# Mutating a minibinder against a *Sphingomonas* 4'-phosphopantetheinyl transferase

The surface that the starting minibinder covered on the target, a 4'-phosphopantetheinyl transferase from *Sphingomonas*, was assembled from helices, strands and loops. Tryptophan, leucine and methionine formed a nonpolar patch, flanked by prolines, acidic side chains and arginines.

Target sequence: MTPLWHDGPLAALHWDGASPVVWRAAAEGAGARQQLAQSLIAHLTGRQGQEVRLARTAAGAPRVASPGGWHIGLSSRGGHCLIGVATRPIAVDRELVDDAPPLWDMLSPREGDDVRRLPIDAQPRAWLRCWTIKEAHAKLVGEPRRIAPEGIETEIIDPVHAVARYEGVSRCWTRADTAAIETVAMWEVTA

Starting binder, 64 residues: MPPPSFDSFAEFRGWLAWILENVPPSEAVRQIRAVLASMPDDDDGASRSRLARAIERRLERELR

Predicted starting complex, target first:
């Protein structure tokens, strides 16, 4: 199911009752991201914000303690947070666009070859997209600190779509502009 | 000299690229460990830590 991207105020979100939702929201001040995440889930489920309870897994990842059957992914960068909410496991990653040199050791040999074929000016952005995919996939796996990034194999299909492989297969959607690259990952549903 | 500090993920990645190019592996591991010891407990710190640990492990394999 393709994620529904939302950038505006929560009241303007028109949810179809099924799609994963990915909300990019300005987050200012302590606790703002948690409050925004609670309000999104309340909006989708018809609850009041205080009825939504968030917690952390043993590994420190955010989870929805109430209501049951909901999943969340969070990523904050540059004054904005990316909040993914779905009825299946979902992970997100947001990075600011930059010109930092690629760290080639963090890519598989095939990924490294693909990025090196690009014009040199395009290489930092291509590396960063691969990084957001690896980060999001690692969060789906559950203990991202223990996973070697170069071991997560990414297959870029087009500017939006990718597949990532490590202890499972995820489908990934990337949205990018001049300021940021954002990736959503969810386990591929087979059979 | 005190351990470096970084204003952004991009600056941190630039430093890691420089370390890999310019610093002997045993000293690079020492410097990376020093930075890992002071990482903030937020999304940026988590990203930096994951990247730095991956490079540290790679360098340690080369030293063996």
């Amino acid at each position: 199911m393709t994620p529904l991207w939302h950038d505006g105020p929560l009241a303007a979100l028109h949810w179809d009752g099924a799609s994963p939702v990915v909300w990019r929201a300005a987050a200012e001040g302590a606790g703002a991201r948690q409050q925004l995440a609670q309000s999104l889930i309340a909006h989708l489920t018809g609850r009041q914000g205080q009825e939504v309870r968030l917690a952390r897994t043993a590994a420190g990842a955010p989870r929805v303690a109430s209501p049951g059957g909901w999943h969340i992914g969070l990523s904050s960068r540059g004054g904005h947070c990316l909040i993914g909410v779905a009825t299946r496991p979902i992970a997100v990653d947001r990075e600011l666009v930059d010109d930092a040199p690629p760290l080639w050791d963090m890519l598989s040999p095939r990924e490294g070859d693909d990025v090196r074929r690009l014009p040199i000016d395009a290489q930092p952005r291509a590396w960063l997209r691969c990084w957001t995919i690896k980060e999001a996939h690692a969060k789906l796996v559950g203990e991202p600190r223990r996973i070697a990034p170069e071991g997560i194999e990414t297959e870029i299909i087009d500017p939006v779509h990718a597949v990532a492989r490590y202890e499972g297969v995820s489908r990934c959607w990337t949205r990018a502009d001049t300021a940021a690259i954002e990736t959503v990952a969810m386990w591929e549903v087979t059979a | 000299m005190p351990p470096p500090s970084f204003d952004s993920f991009a600056e941190f990645r630039g430093w890691l690229a420089w370390i890999l190019e310019n610093v002997p592996p045993s000293e690079a591991v020492r410097q990376i460990r020093a930075v890992l010891a002071s990482m903030p407990d937020d999304d940026d710190g988590a990203s930096r830590s994951r990247l730095a640990r991956a490079i540290e492990r790679r360098l340690e394999r080369e030293l063996r």

No experimental measurements were used; all structures and binding effects are computational predictions.

The binder engaged this surface through helices 1 and 3. On helix 1, F9 lay against target E95 and W131, and R13 formed a salt bridge with target D98. On helix 3, L51, A54 and I55 gathered around target M106, while D43, D44, R50 and R58 paired with target R33, R77, E135 and D105, respectively.

Each round mutated the parent, meaning the best design up to that point. Residues belong to the binder unless identified as the target's.

## Round 1: R58E

The model said that R58E greatly weakened the interface. In the parent, R58 on helix 3 rested against target D105 and formed a salt bridge with it. The variant could not be placed reliably on the target, so its contacts were unknown, but a carboxylate facing an aspartate would plausibly turn attraction into repulsion. The parent was retained.

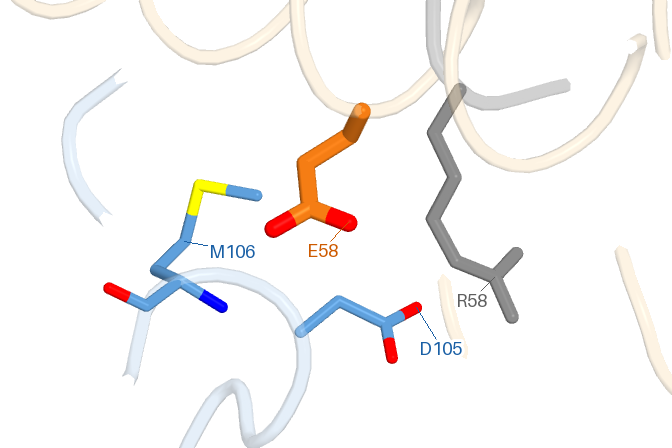
R58E overlaid on the parent's pose, with the old side chain in gray, the new one in orange, and target D105 and M106 in blue. Throughout, dashed lines are the polar contacts of just the one model drawn; the text goes by what most predictions agree on, which may be fewer bonds.

## Round 2: G45H

In a word, predicted binding with G45H was better. Neither glycine nor histidine at this helix 3 position kept a lasting contact with the target, although R57 gained a hydrogen bond to the backbone of target R145. The benefit may have been indirect, since replacing a flexible glycine can steady a helix. This variant became the parent.

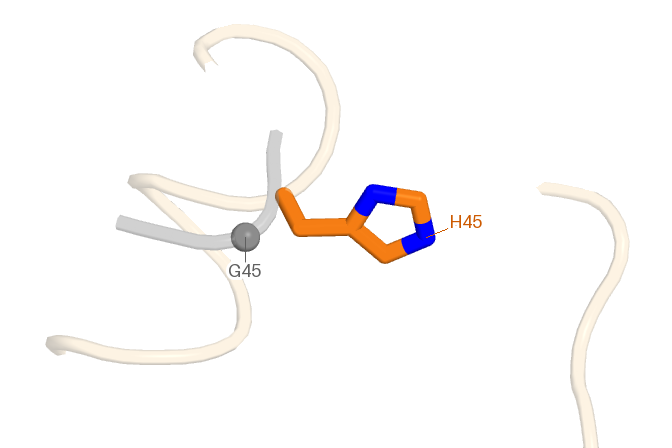
G45H, with no target residue near enough to be drawn.

## Round 3: D43Q

The binder with D43Q was expected to bind less avidly than the parent. On helix 3, D43 had formed a salt bridge with target R33 and leaned on target S76, hydrogen bonding to its backbone. Glutamine only grazed target R33. The longer, uncharged amide apparently could not stand in for the carboxylate, and the mutation was discarded.

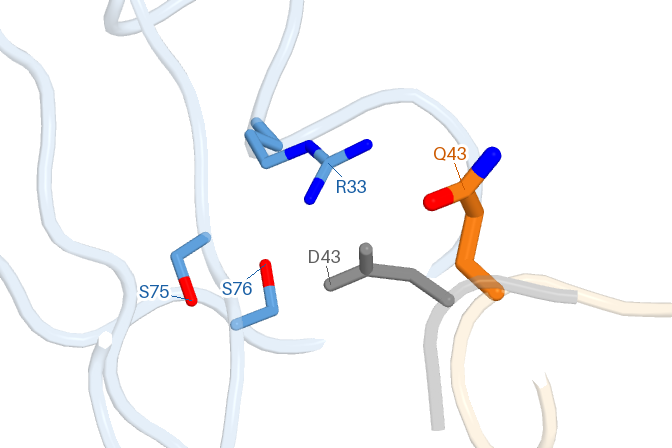
D43Q beside target R33, S75 and S76.

## Round 4: G14R

Following G14R, the complex showed improved binding in the model. G14 on helix 1 had scarcely reached target P101, whereas arginine formed a salt bridge with target D99 and lay against target A100. F9 also gained contact with target W127. A long, positive side chain seemed well matched to this acidic loop, and G14R was carried forward.

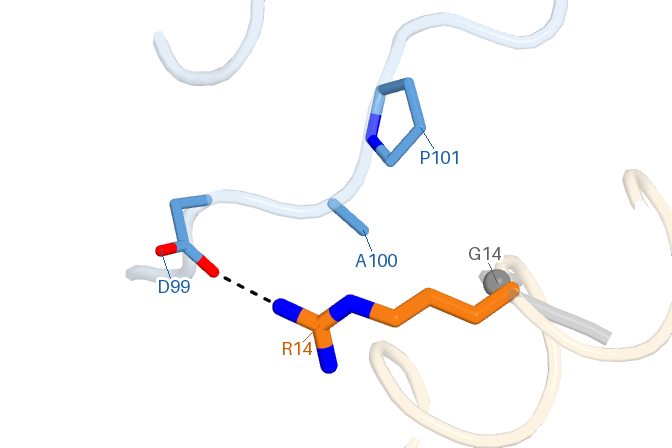
G14R with target D99, A100 and P101.

## Round 5: R50W

According to the model, R50W left the interface about as strong as before. R50 on helix 3 had lain against target E135 and P144, forming a salt bridge with the glutamate. Tryptophan preserved the hydrogen bonding to the backbone of target P144 and I147 and settled among target W131, K134, E135, A138, I147, P149 and I152.

The salt bridge disappeared, however, as did the contact of F9 with target W127. Hydrogen bonding to target R77 was lost at S47 and the D43 backbone, and gained at the D44 backbone. Broader packing may have roughly offset the losses. The parent stayed unchanged.

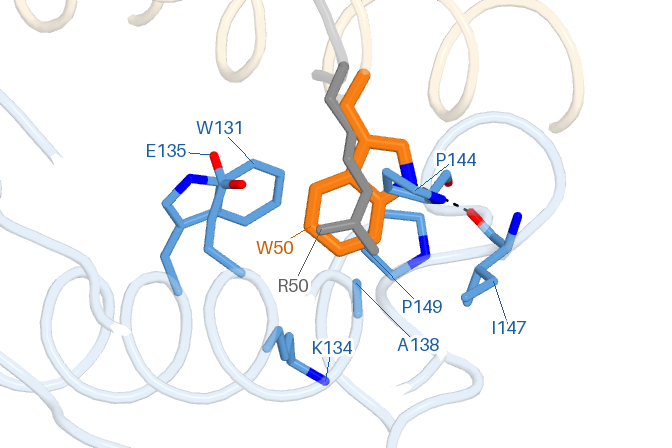
R50W among target W131, K134, E135, A138, P144, I147 and P149.

## Round 6: F9N, R50G and I55V

Put briefly, the prediction for F9N, R50G and I55V together was far worse. F9 had nestled against target E95, W127, L128 and W131, but asparagine offered only a hydrogen bond to target E95. Glycine surrendered the steady contacts of R50, while valine still met target M106 as isoleucine had. Removing the large side chains at 9 and 50 was the likeliest cause, though no mutation was tested alone. None was kept.

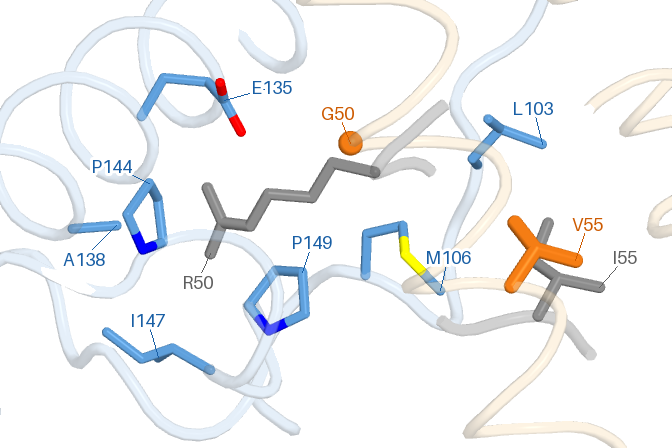
R50G and I55V with target residues including L103, M106, E135 and P144.

## Round 7: D43L

With D43L, the binder was predicted to hold the target less tightly than the parent did. Leucine lay against target R33 but lacked aspartate's salt bridge to it and its hydrogen bonds to target S76 and R77. F9 also lost touch with target W127 and L128. As with glutamine, the result suggested that negative charge mattered here, and D43 remained.

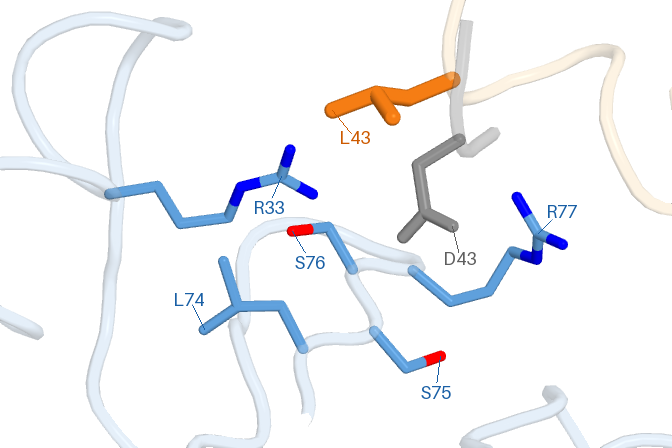
D43L near target R33, L74, S75, S76 and R77.

## Round 8: R13Q

After R13Q, computed binding was severely impaired. Glutamine maintained the packing against target A100, L103 and W127, and even added hydrogen bonds to target W127 and the backbone of target P101. The salt bridge to target D98 was gone, along with some contacts made by F9 and S47. Neutral hydrogen bonds appeared to be a poor substitute for that charge pair, and the parent stood.

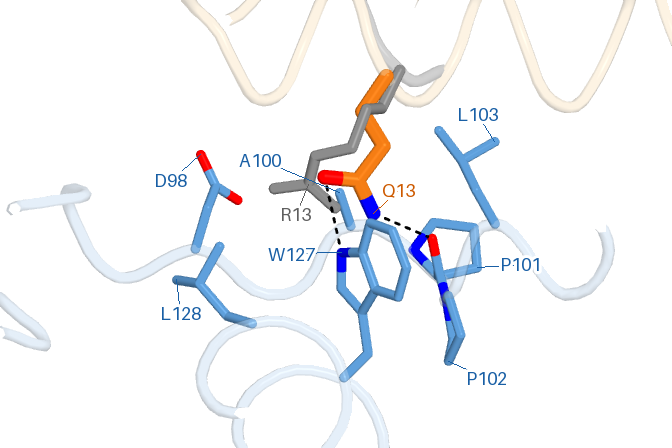
R13Q with target residues including D98, A100, P101, L103 and W127.

## Round 9: S49R, R50W and R58V

The model indicated that S49R, R50W and R58V, all on helix 3, together strengthened the interface. Position 49 had no persistent target contact before or after. W50 again traded the salt bridge with target E135 for broad packing, now extending to target P144 and R145. V58 stayed against target D105 but gave up the salt bridge that R58 made in this parent with target E150.

Because R50W alone had been about neutral, the gain presumably depended on one or both of the other mutations, though the contacts did not reveal how. All three passed into the new parent.

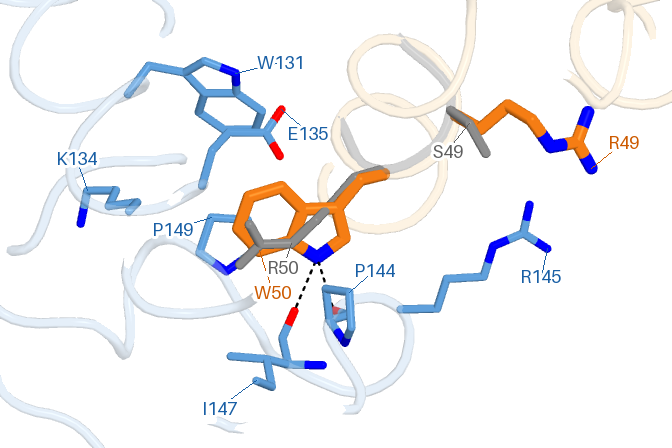
R50W and S49R with target residues including W131, E135, P144 and R145.

## Round 10: F9L, A10N and W50F

The computed verdict on F9L, A10N and W50F was, in short, much worse. In the parent, F9 touched target E95 and W131, A10 touched target D98, and W50 occupied the pocket around target E135 and I147. No dependable arrangement emerged for the variant. Leucine lacks an aromatic ring and phenylalanine lacks the indole NH, so lost packing or hydrogen bonding may have contributed, but the effects could not be separated. The set was dropped.

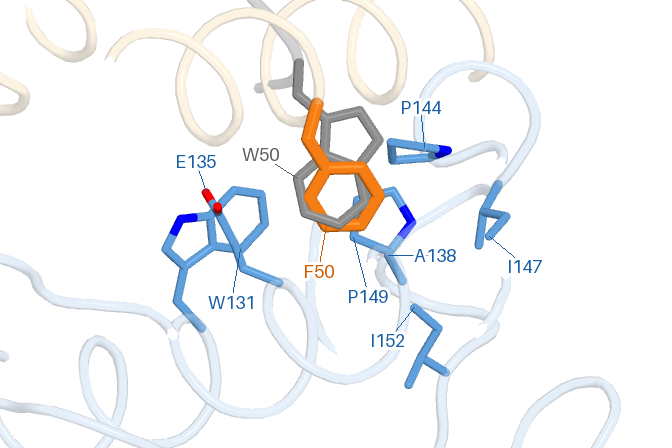
W50F amid target W131, E135, A138, P144, I147, P149 and I152.

## Round 11: A10G

The binder with A10G was expected to bind about as avidly as the parent. Alanine on helix 1 had rested on target D98; glycine merely brushed target D98 and A100, while R14 gained packing against target D99. The methyl group therefore seemed to contribute little, or its loss was compensated. With no clear gain, A10 was retained.

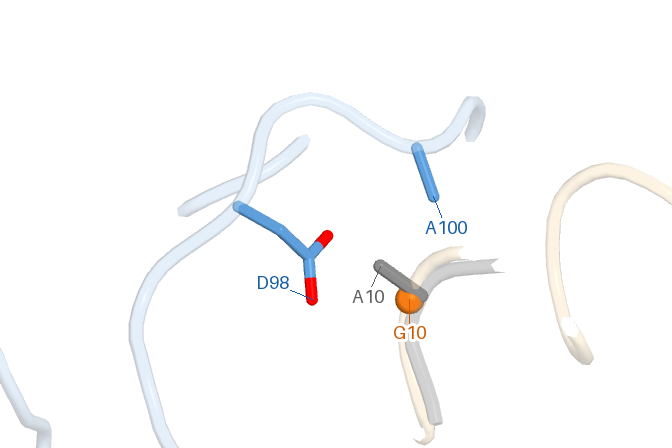
A10G next to target D98 and A100.

## Round 12: D43A, R49M and I55E

Following D43A, R49M and I55E, the complex showed greatly impaired binding in the prediction. D43 had been paired with target R33 and R56, I55 had covered target M106, and R49 had lacked a regular target partner. The variant's position was too uncertain to assign contacts. Removing the aspartate and placing a charge against methionine were both plausible liabilities. The parent was kept.

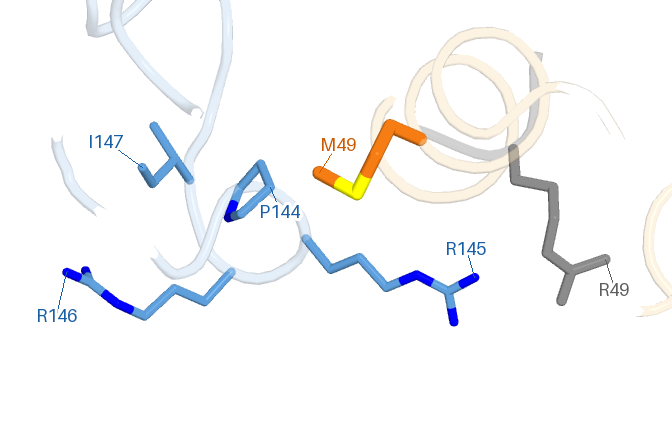
R49M superimposed on the parent's pose, near target P144, R145, R146 and I147.

## Round 13: F9E, A54M and I55V

The model said that F9E, A54M and I55V sharply weakened the interface. The original side chains had supplied nonpolar contacts: F9 to target E95 and W131, A54 to target M106 and P149, and I55 to target M106. No trustworthy binding geometry was found for the variant. Glutamate may have been repelled by target E95, and methionine may have crowded the space that alanine fitted. None of these mutations advanced.

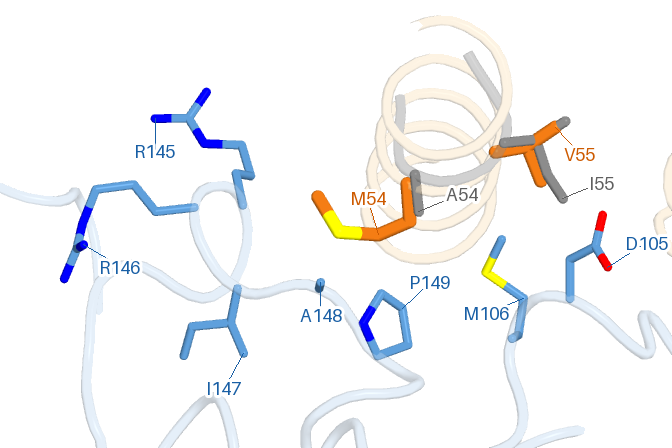
A54M and I55V with target residues including D105, M106, A148 and P149.

## Round 14: R13P, R14F and W50M

Summed up simply, predicted binding with R13P, R14F and W50M was far worse. The mutations removed the arginines paired with target D98 and D99, as well as the indole filling the pocket near target I147. Proline could also have distorted helix 1. The model settled on no clear placement, leaving the share of each mutation unknown, and the parent remained.

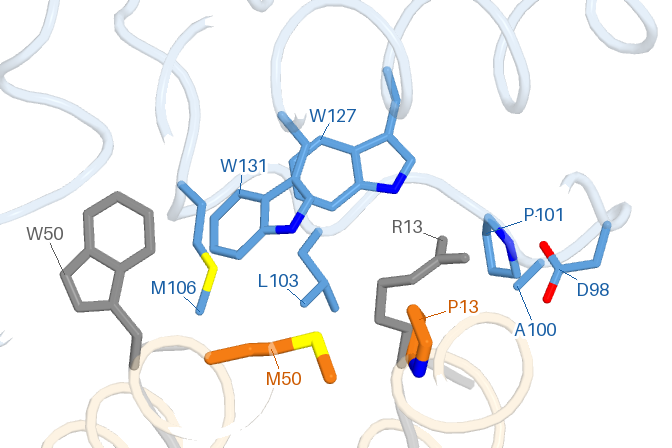
W50M and R13P with target residues including D98, L103, W127 and W131.

## Round 15: L51P

The L51P binder was predicted to bind far less avidly than the parent. Leucine had sat on target L103, M106 and W131; proline no longer reached target L103, which I55 now touched. S47 switched its hydrogen bonding from target E95 and E135 to target R77, and R61 lost a salt bridge with target E150. Proline lacks the backbone NH used in helical hydrogen bonding, and these scattered changes suggested that it disturbed helix 3. L51 was retained.

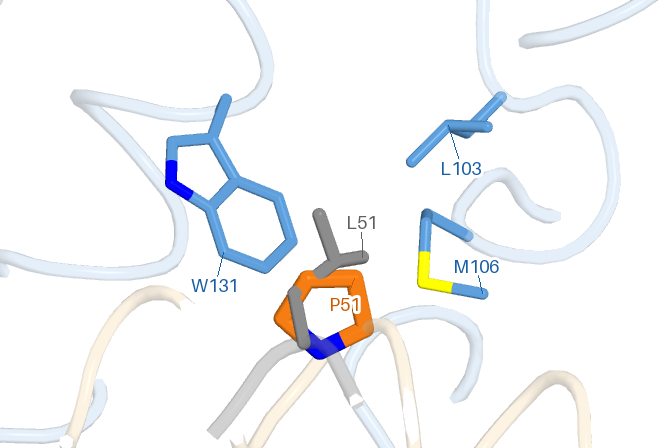
L51P with target L103, M106 and W131.

## Round 16: L20R

After L20R, modelled binding was essentially unchanged. L20 on helix 1 had made only glancing contact with target L103 and D105, and arginine formed a salt bridge with the aspartate. A charge pair at the edge of an interface competes with water, which may explain the lack of benefit. The mutation was not adopted.

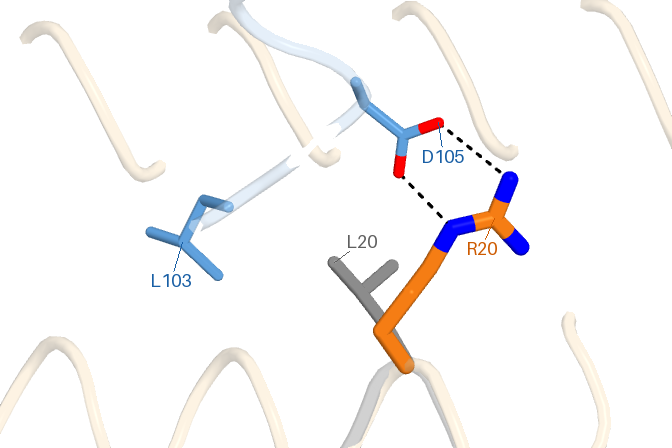
L20R beside target L103 and D105.

## Round 17: R57V

In the model, R57V weakened the interface drastically. R57 on helix 3 had only skimmed target A148 and P149, and the variant could not be positioned with confidence. Such light contacts did not explain so large a loss, although valine's low helix propensity may have played a part. The parent was left as it was.

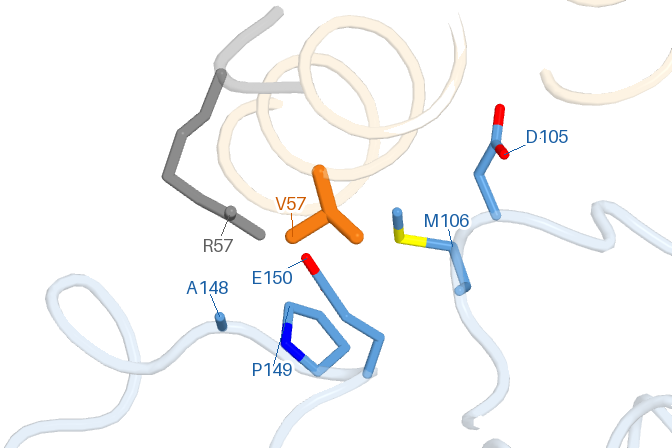
R57V laid over the parent's pose, with target D105, M106, A148, P149 and E150.

## The resulting design

The best design was the variant from round 9, carrying G14R, G45H, S49R, R50W and R58V. Its interface was modelled with confidence, and its predicted binding was far better than that of the starting design.

Final binder: MPPPSFDSFAEFRRWLAWILENVPPSEAVRQIRAVLASMPDDDDHASRRWLARAIERVLERELR

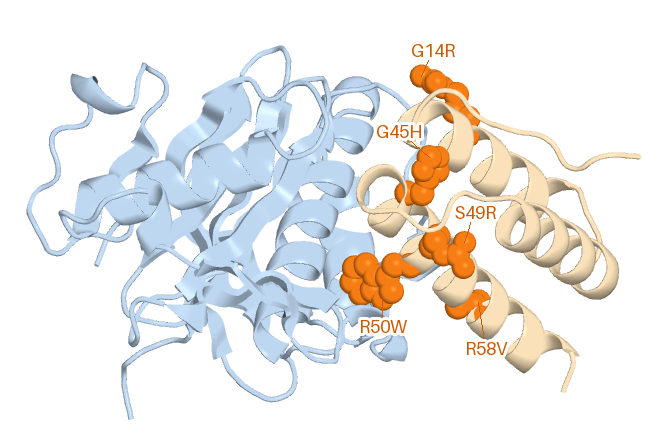
The whole final complex, with the target in pale blue, the binder in pale orange, and the side chains changed by G14R, G45H, S49R, R50W and R58V as orange spheres.

## What this target wants from a binder

On helix 1, the predictions favored arginines at 13 and 14, facing target D98 and D99. They also appeared to favor an aromatic residue at 9 against target W131, although F9 was only ever changed alongside other residues.

On helix 3, they favored aspartate at 43 near target R33 and R56, and leucine at 51 on the nonpolar patch. The best design also kept a small alanine at 54 and a hydrophobic isoleucine at 55 against target M106, with polar support from S47 at target E95 and E135 and from R61 at target E150. Position 50 accommodated arginine or tryptophan, both large side chains able to donate hydrogen bonds to the target backbone. Histidine was preferred to glycine at 45, and arginine to valine at 57, despite little direct contact.

The predictions argued against neutral replacements at 13 or 43, an acid at 58 beside target D105, and proline within the contact helices. Combinations that put a smaller residue at 50 or an acid at 9 or 55 were also disfavored, though the individual causes remained unresolved.